# Substitutions in a minibinder against a Devosia DUF551 protein

The target is a DUF551 domain-containing protein from Devosia sp. MC521, and the sequence used may represent one domain of it. The site considered here is built mainly from strands and loops, and mixes hydrophobic, polar and charged side chains.

Target sequence: MTDLRDIERLVNSADQWEPPTEAELAAAPLLEGWALIKDADDEDDLPVVMGIITGHPIVPDGTIHFGAECFAMDPDWTWIMTMARLYRLGEPIWANPGEVYGNDD

Starting minibinder, 88 residues: KKITFEKFEYDDDTNEWIGKGEIDGNEATLRLYKDDEDDNVYKLEIKLDGNPEIIVIFFDADDEEDRELALRMAVIAFQTLISLLEKQ

Folding the sequences together gives this model.
Amino acid sequence: MTDLRDIERLVNSADQWEPPTEAELAAAPLLEGWALIKDADDEDDLPVVMGIITGHPIVPDGTIHFGAECFAMDPDWTWIMTMARLYRLGEPIWANPGEVYGNDD
Amino acid sequence: KKITFEKFEYDDDTNEWIGKGEIDGNEATLRLYKDDEDDNVYKLEIKLDGNPEIIVIFFDADDEEDRELALRMAVIAFQTLISLLEKQ
């Protein structure tokens, strides 16, 4: 699912961008239980981030959400920049292997 | 677990992209449309044949002119969701 090499690439790219300000982070929606998703057939494609979202201006809290293509990620994994918007990140999906995400019911 | 997907076709009357897929022999209809014009928020509705419930996924797409990217994200989202459900 999530390839750690993709995380490493995004973290390494973070130095090429201005880090988000405190105001930008405070306004950014939060993705919890997140994962990076990529078509396995194209190793050069940027991954997409997904997770359970809160604090999005439009999307209801607690829904499954997919961001746009990711291009930079905080070395401490607290935020991720995508082509559409900045997201804050909570725990990744593999941190709680017993939890079930999505519309299980 | 056999998952197949057909390309989306645009419906000019509803301004929606309509797709067809299949999960283990069950047909799925996918409806992709812009949920909010100002923030490029897209909504993907997934309806499995024989199931009254509709699965709803929201996603952000890139800039206003990037509808092809939004379609690719919808396909990725659909395939990813099915893979996560199959891990149950």

Each step makes one or more substitutions in the running best and is compared with it. All structures and changes in binding described here come from computation, and none has been measured. The starting design has no reliably predicted position on the target.

## 1. M73A/A77L

As a result of M73A/A77L, predicted affinity decreases. The pair removes bulk at one position of the binder's helix and adds it a turn later. Neither version settles into a dependable pose, so contacts cannot explain the loss. The starting design is kept.

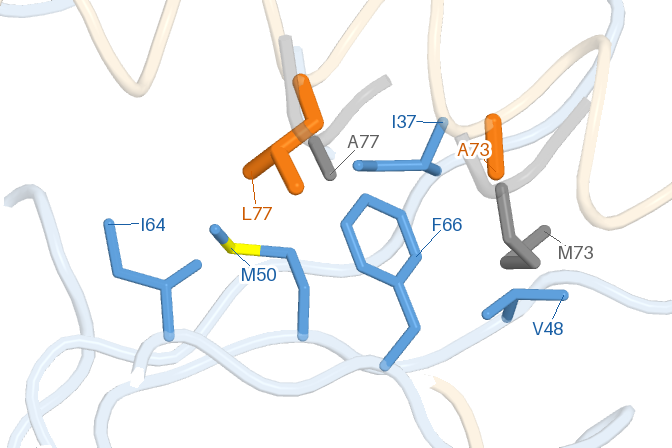
M73A/A77L near target V48, M50 and F66, with the old binder laid onto the new pose, old side chains in gray, new ones in orange and target residues in blue. Dashes in these pictures mark polar contacts in a single prediction; a bond that most other predictions lack is treated as absent in the text.

## 2. I57W/A77M

I57W/A77M, when placed in the running best, shifts predicted binding unfavorably. Both side chains grow, one in the binder's sixth strand and one in its helix. The placement on the target remains uncertain, and neither substitution can be singled out. Both are discarded.

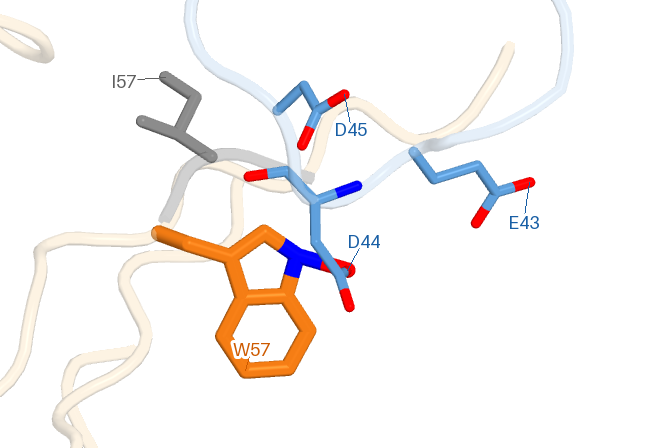
I57W with target E43, D44 and D45, the old binder laid onto the new pose.

## 3. D39Y

Taken on its own, D39Y appears to favor binding in the model. The complex now has a credible pose, in which this binder loop residue rests against target P57 and I58. An aromatic ring plausibly suits these nonpolar side chains better than a carboxylate, which is costly to remove from water. The variant becomes the running best.

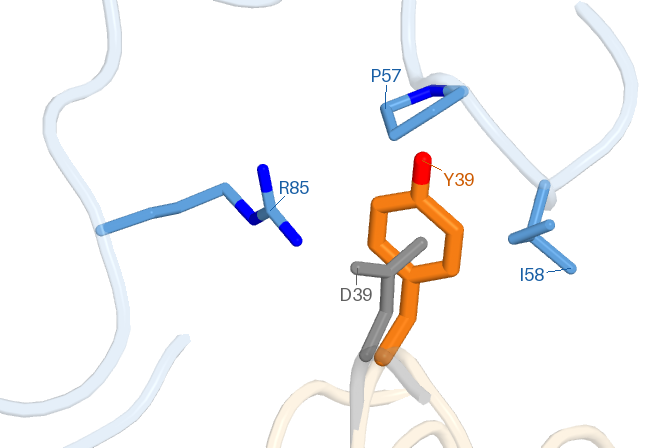
D39Y with target P57, I58 and R85.

## 4. I57V

With I57V, predicted affinity is diminished versus the running best. Binder I57, in the sixth strand, lies against target I64 and F66. With valine, one carbon smaller, the pose becomes unreliable, which suggests that isoleucine fills this hydrophobic patch better. I57 stays.

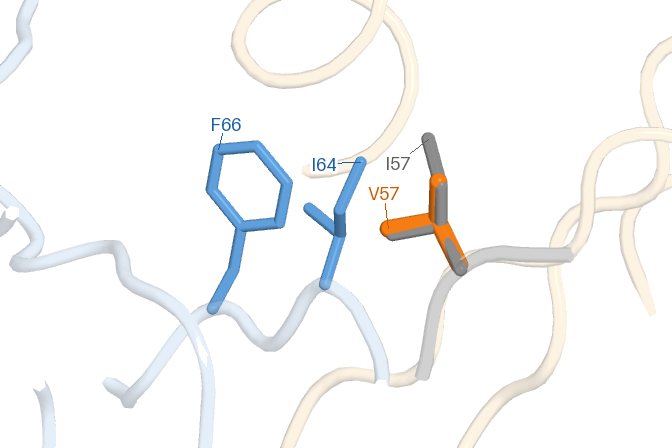
I57V with target I64 and F66.

## 5. L85V/Q88M

As a result of L85V/Q88M, predicted affinity holds. Near the end of the binder's helix, L85 grazes target Y101, while the terminal Q88 touches target P97 and hydrogen bonds to the backbone of P97 and G102. Neither replacement keeps a consistent contact. Binder L84 also leaves target M50, and binder R72 gains a salt bridge with target D39. The lost contacts may be minor, or offset by that gain. The pair is not adopted.

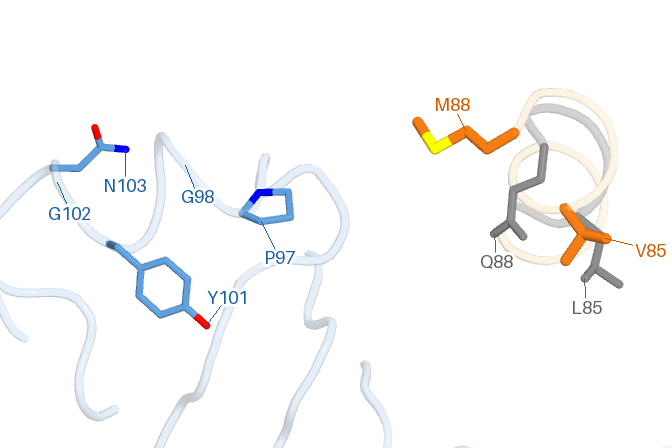
L85V/Q88M with target P97, Y101 and G102.

## 6. M73Y

M73Y, when placed in the running best, leaves predicted binding about where it was. On the binder's helix, methionine contacts target V48. Tyrosine keeps that contact, reaches target A68 and E69, and hydrogen bonds to the E69 backbone. However, binder L81 loses target I64, which may cancel the benefit. The substitution is set aside.

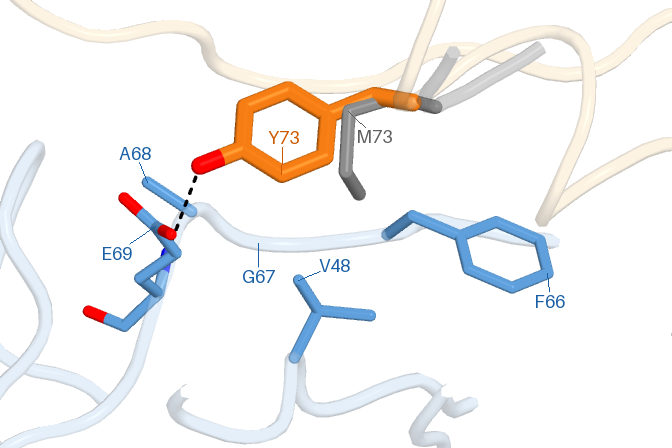
M73Y with target V48, A68 and E69.

## 7. F59D

Taken on its own, F59D appears to disfavor binding strongly in the model. Binder F59, in the sixth strand, meets target F66 ring against ring, whereas the aspartate variant cannot be placed with confidence. The likely cause is that a small, charged group replaces a large nonpolar one beside a hydrophobic surface. F59 is retained.

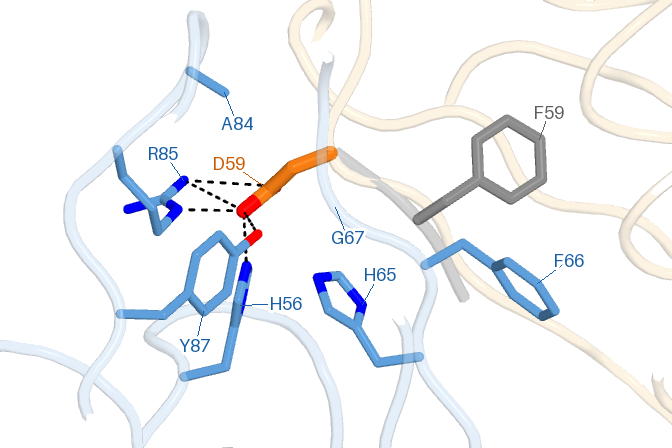
F59D with target H65, F66 and G67.

## 8. L69Y/M73Q

With L69Y/M73Q, predicted affinity is improved over the running best. On the binder's helix, L69 has no lasting contact, while Y69 lies against target E69 and hydrogen bonds to it. Binder position 73 goes from a firm contact with target V48 to only brushing V48 and E69. A tyrosine hydroxyl is a good partner for glutamate and may account for the gain, although the two substitutions are not tested separately. Both are carried forward.

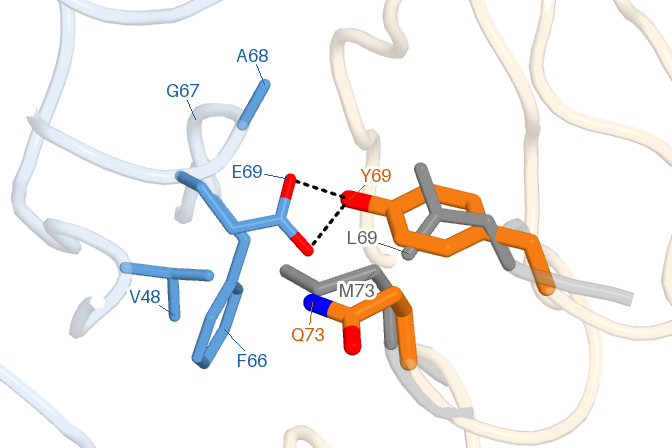
L69Y/M73Q with target V48, A68 and E69.

## 9. V41H/L84Y

As a result of V41H/L84Y, predicted affinity decreases sharply. Binder V41, in the fifth strand, only skims target H56 and V59, while binder L84, in the helix, nestles against target M50 and I93. With both replaced, no trustworthy pose remains. Either larger, more polar ring could crowd the interface or disturb the binder's fold. Neither is kept.

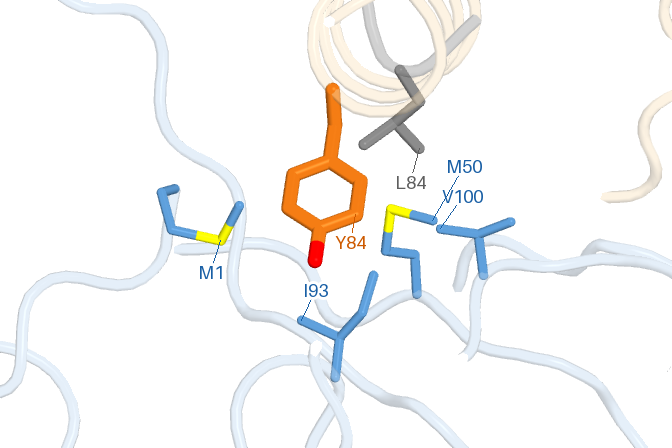
L84Y with target M1, M50 and I93.

## 10. F58Y/I76L

F58Y/I76L, when placed in the running best, shifts predicted binding favorably. Binder F58 contacts target V59 and P60, and its backbone hydrogen bonds to that of target I64 and F66, pairing the sixth strand with the target. Tyrosine preserves all this and adds contact with target T63, and its backbone gains a hydrogen bond to target H65. In the helix, L76 sits against target I37, which isoleucine scarcely reaches. Either small adjustment could improve the fit, and both join the running best.

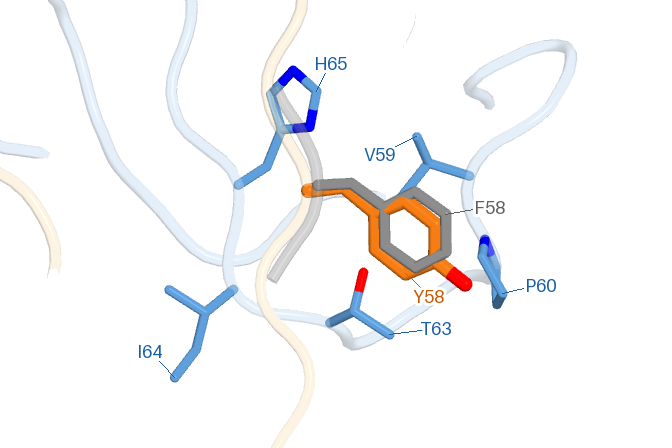
F58Y with target V59, P60, T63 and H65.

## 11. A61V

Taken on its own, A61V appears to favor binding in the model. This position lies in the loop after the binder's sixth strand, and both alanine and valine make only glancing contact with target A84. The contacts therefore do not explain the gain, though the branched side chain may steady the loop. V61 is carried forward.

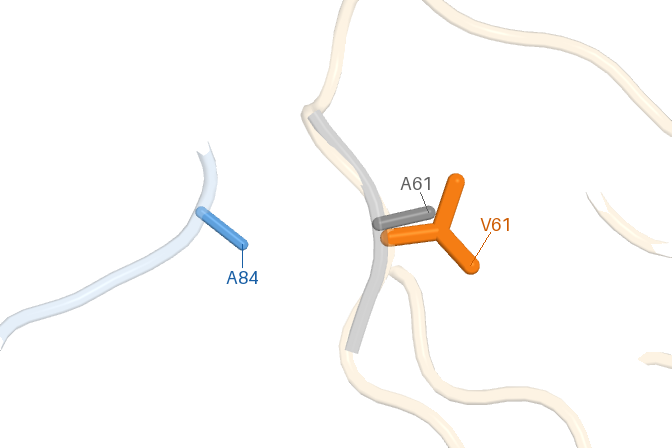
A61V with target A84.

## 12. Q79K

With Q79K, predicted affinity is retained from the running best. Neither side chain at this position on the binder's helix engages the target consistently, so the added positive charge appears to find no partner there. Q79 remains.

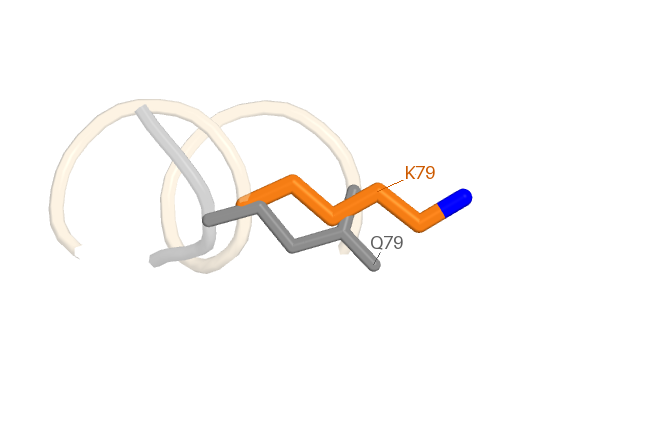
Q79K, with no target residue close enough to be drawn.

## 13. S83R

As a result of S83R, predicted affinity holds. One turn further along the binder's helix, arginine, like serine, makes no persistent contact with the target. Binder V41 picks up target I58, without evident benefit. The running best is unchanged.

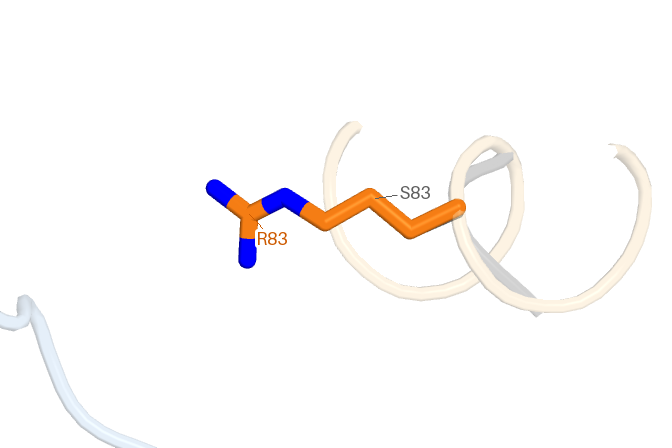
S83R, with no target residue near enough to appear.

## 14. D62A

D62A, when placed in the running best, shifts predicted binding unfavorably. Both aspartate and alanine contact target M83 from this binder loop, but binder I57 loses its contact with target I64. Aspartate may help shape the loop and so position the preceding strand, which would make the effect indirect. D62 is kept.

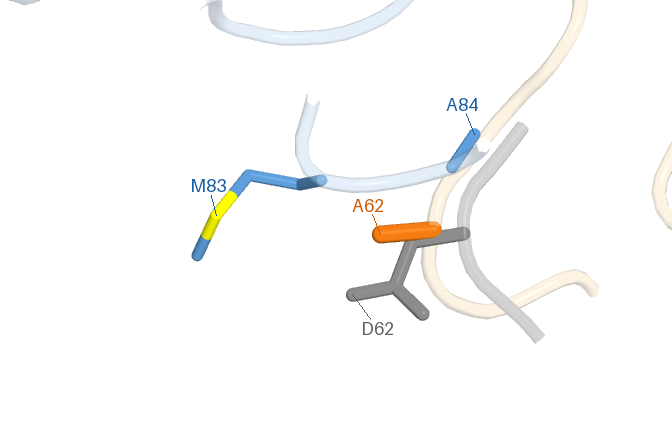
D62A with target M83 and A84.

## 15. K34L/D60E

Taken as a pair, K34L/D60E appears to disfavor binding strongly in the model. Binder position 34, in the fourth strand, has no regular target contact with either residue. Binder D60, at the end of the sixth strand, hydrogen bonds to target H56, H65 and Y87, forms a salt bridge with R85, and pairs its backbone with F66.

Glutamate keeps most of this and adds contact with target A84 and a backbone bond to A68, but loses H65. Elsewhere, binder V41 gains target V59 and binder L81 loses target I64. The longer side chain may fit the polar pocket poorly, though K34L could also contribute. The pair is discarded.

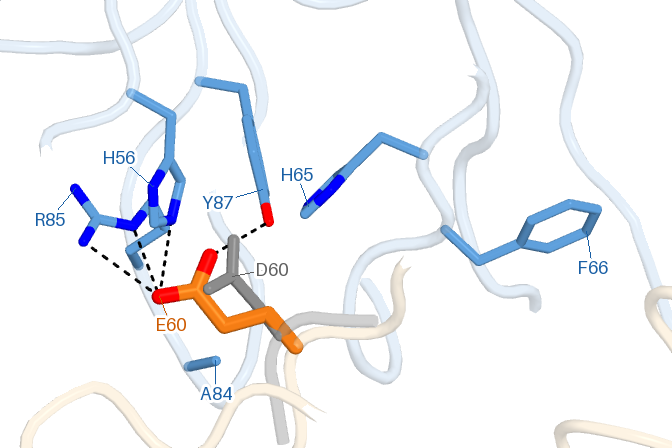
D60E with target H56, H65, R85 and Y87.

## 16. I54P/D60E

With I54P/D60E, predicted affinity is diminished versus the running best. Binder loop position 54 does not engage the target as isoleucine or as proline. Binder E60 keeps its bonds to target H56, F66 and R85 and touches A84, but loses both H65 and Y87, while binder V41 gains target I58. Preserving the charge seems insufficient in this pocket, although proline may have a cost of its own. Neither substitution is adopted.

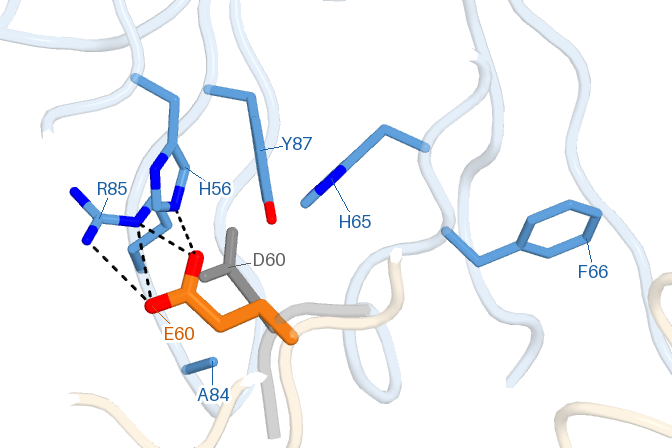
D60E with target H56, H65, A84, R85 and Y87.

## 17. I57V/D60E

As a result of I57V/D60E, predicted affinity decreases. Binder V57 still reaches target I64 and F66 here, although the same substitution is unfavorable alone in step 4. Binder E60 again loses target H65 and Y87, and binder V41 gains target V59.

D60E is never tested alone, but each pair containing it fares worse and lacks the H65 bond, which points to glutamate being too long. The contacts do not explain why step 15, which keeps Y87, loses most. The running best stands.

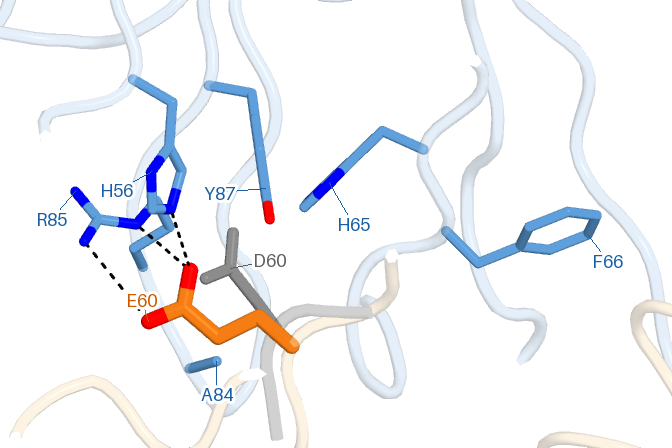
D60E with target H56, H65, F66, R85 and Y87.

## 18. D60L

D60L, when placed in the running best, shifts predicted binding very unfavorably. Leucine branches as aspartate does, but its side chain can neither hydrogen bond to target H56, H65 and Y87 nor balance the charge of R85. The pose is no longer dependable, consistent with a pocket that needs a carboxylate as well as a fitting shape. Binder D60 stays.

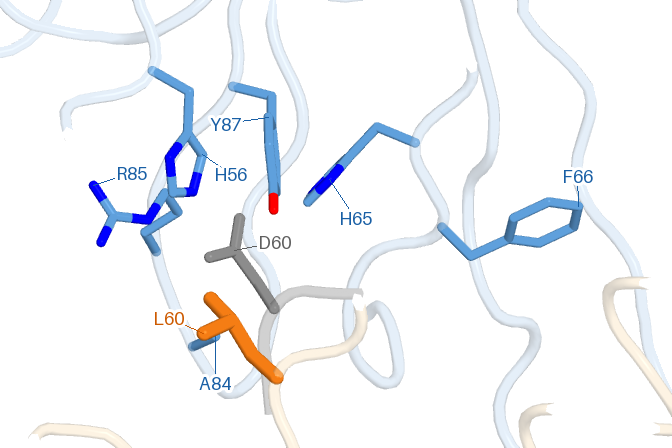
D60L with target H56, H65, R85 and Y87.

## 19. D36S

Taken on its own, D36S appears to be binding-neutral in the model. In this binder loop, aspartate leans on target I58, which the smaller serine only brushes. Binder V41 gains contact with I58, perhaps compensating, while binder L81 loses target I64. The charge at position 36 seems dispensable, but the substitution is not carried forward.

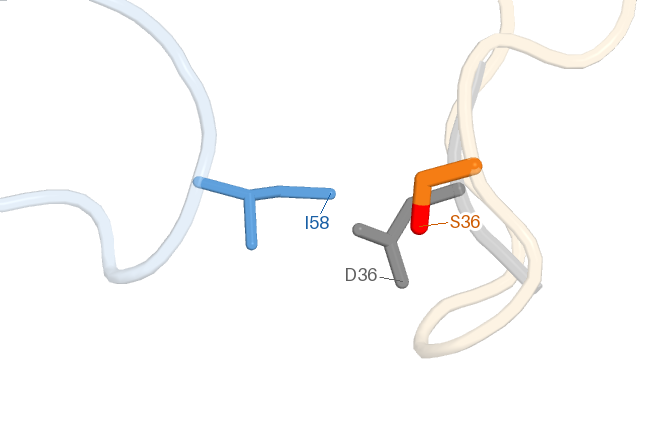
D36S with target I58.

## What the predictions favor for this target

The best design overall is the one reached in step 11, carrying D39Y/F58Y/A61V/L69Y/M73Q/I76L. Its interface is modelled with confidence, and its predicted binding is far better than that of the starting design.

Final sequence: KKITFEKFEYDDDTNEWIGKGEIDGNEATLRLYKDDEDYNVYKLEIKLDGNPEIIVIYFDVDDEEDREYALRQAVLAFQTLISLLEKQ

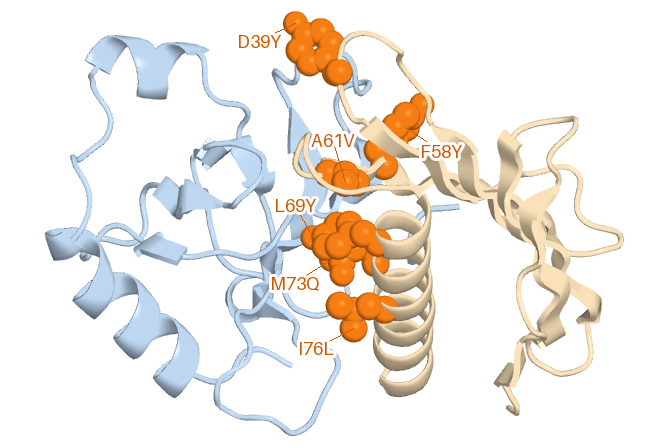
The whole final complex, with the target in pale blue, the binder in pale orange and side chains that differ from the start as orange spheres.

The predictions favor a binder strand, positions 57 to 60, that pairs with the target backbone at I64 and F66. It needs hydrophobic side chains over these two residues, here I57 and F59, and accommodates an aromatic Y58 against target V59, P60 and T63. At binder position 60, aspartate suits the pocket formed by target H56, H65, R85 and Y87 better than either replacement tried. In the binder's loops, the model prefers tyrosine at 39, against target P57 and I58, along with valine at 61 and aspartate at 62.

The binder's helix supplies a largely nonpolar face, with L76 and T80 at target I37, A77 at F66, L81 at I64 and Y101, and L84 at M1 and I93. Binder Y69 adds a hydrogen bond to target E69. These helix preferences are less certain, since none of these residues is varied alone.

The predictions argue against shortening binder I57, replacing F59 with an acid, lengthening D60 or making it nonpolar, trimming D62 to alanine, and introducing polar rings at 41 and 84 together. Positive charge at binder positions 79 and 83, which lie clear of the target, brings no predicted gain.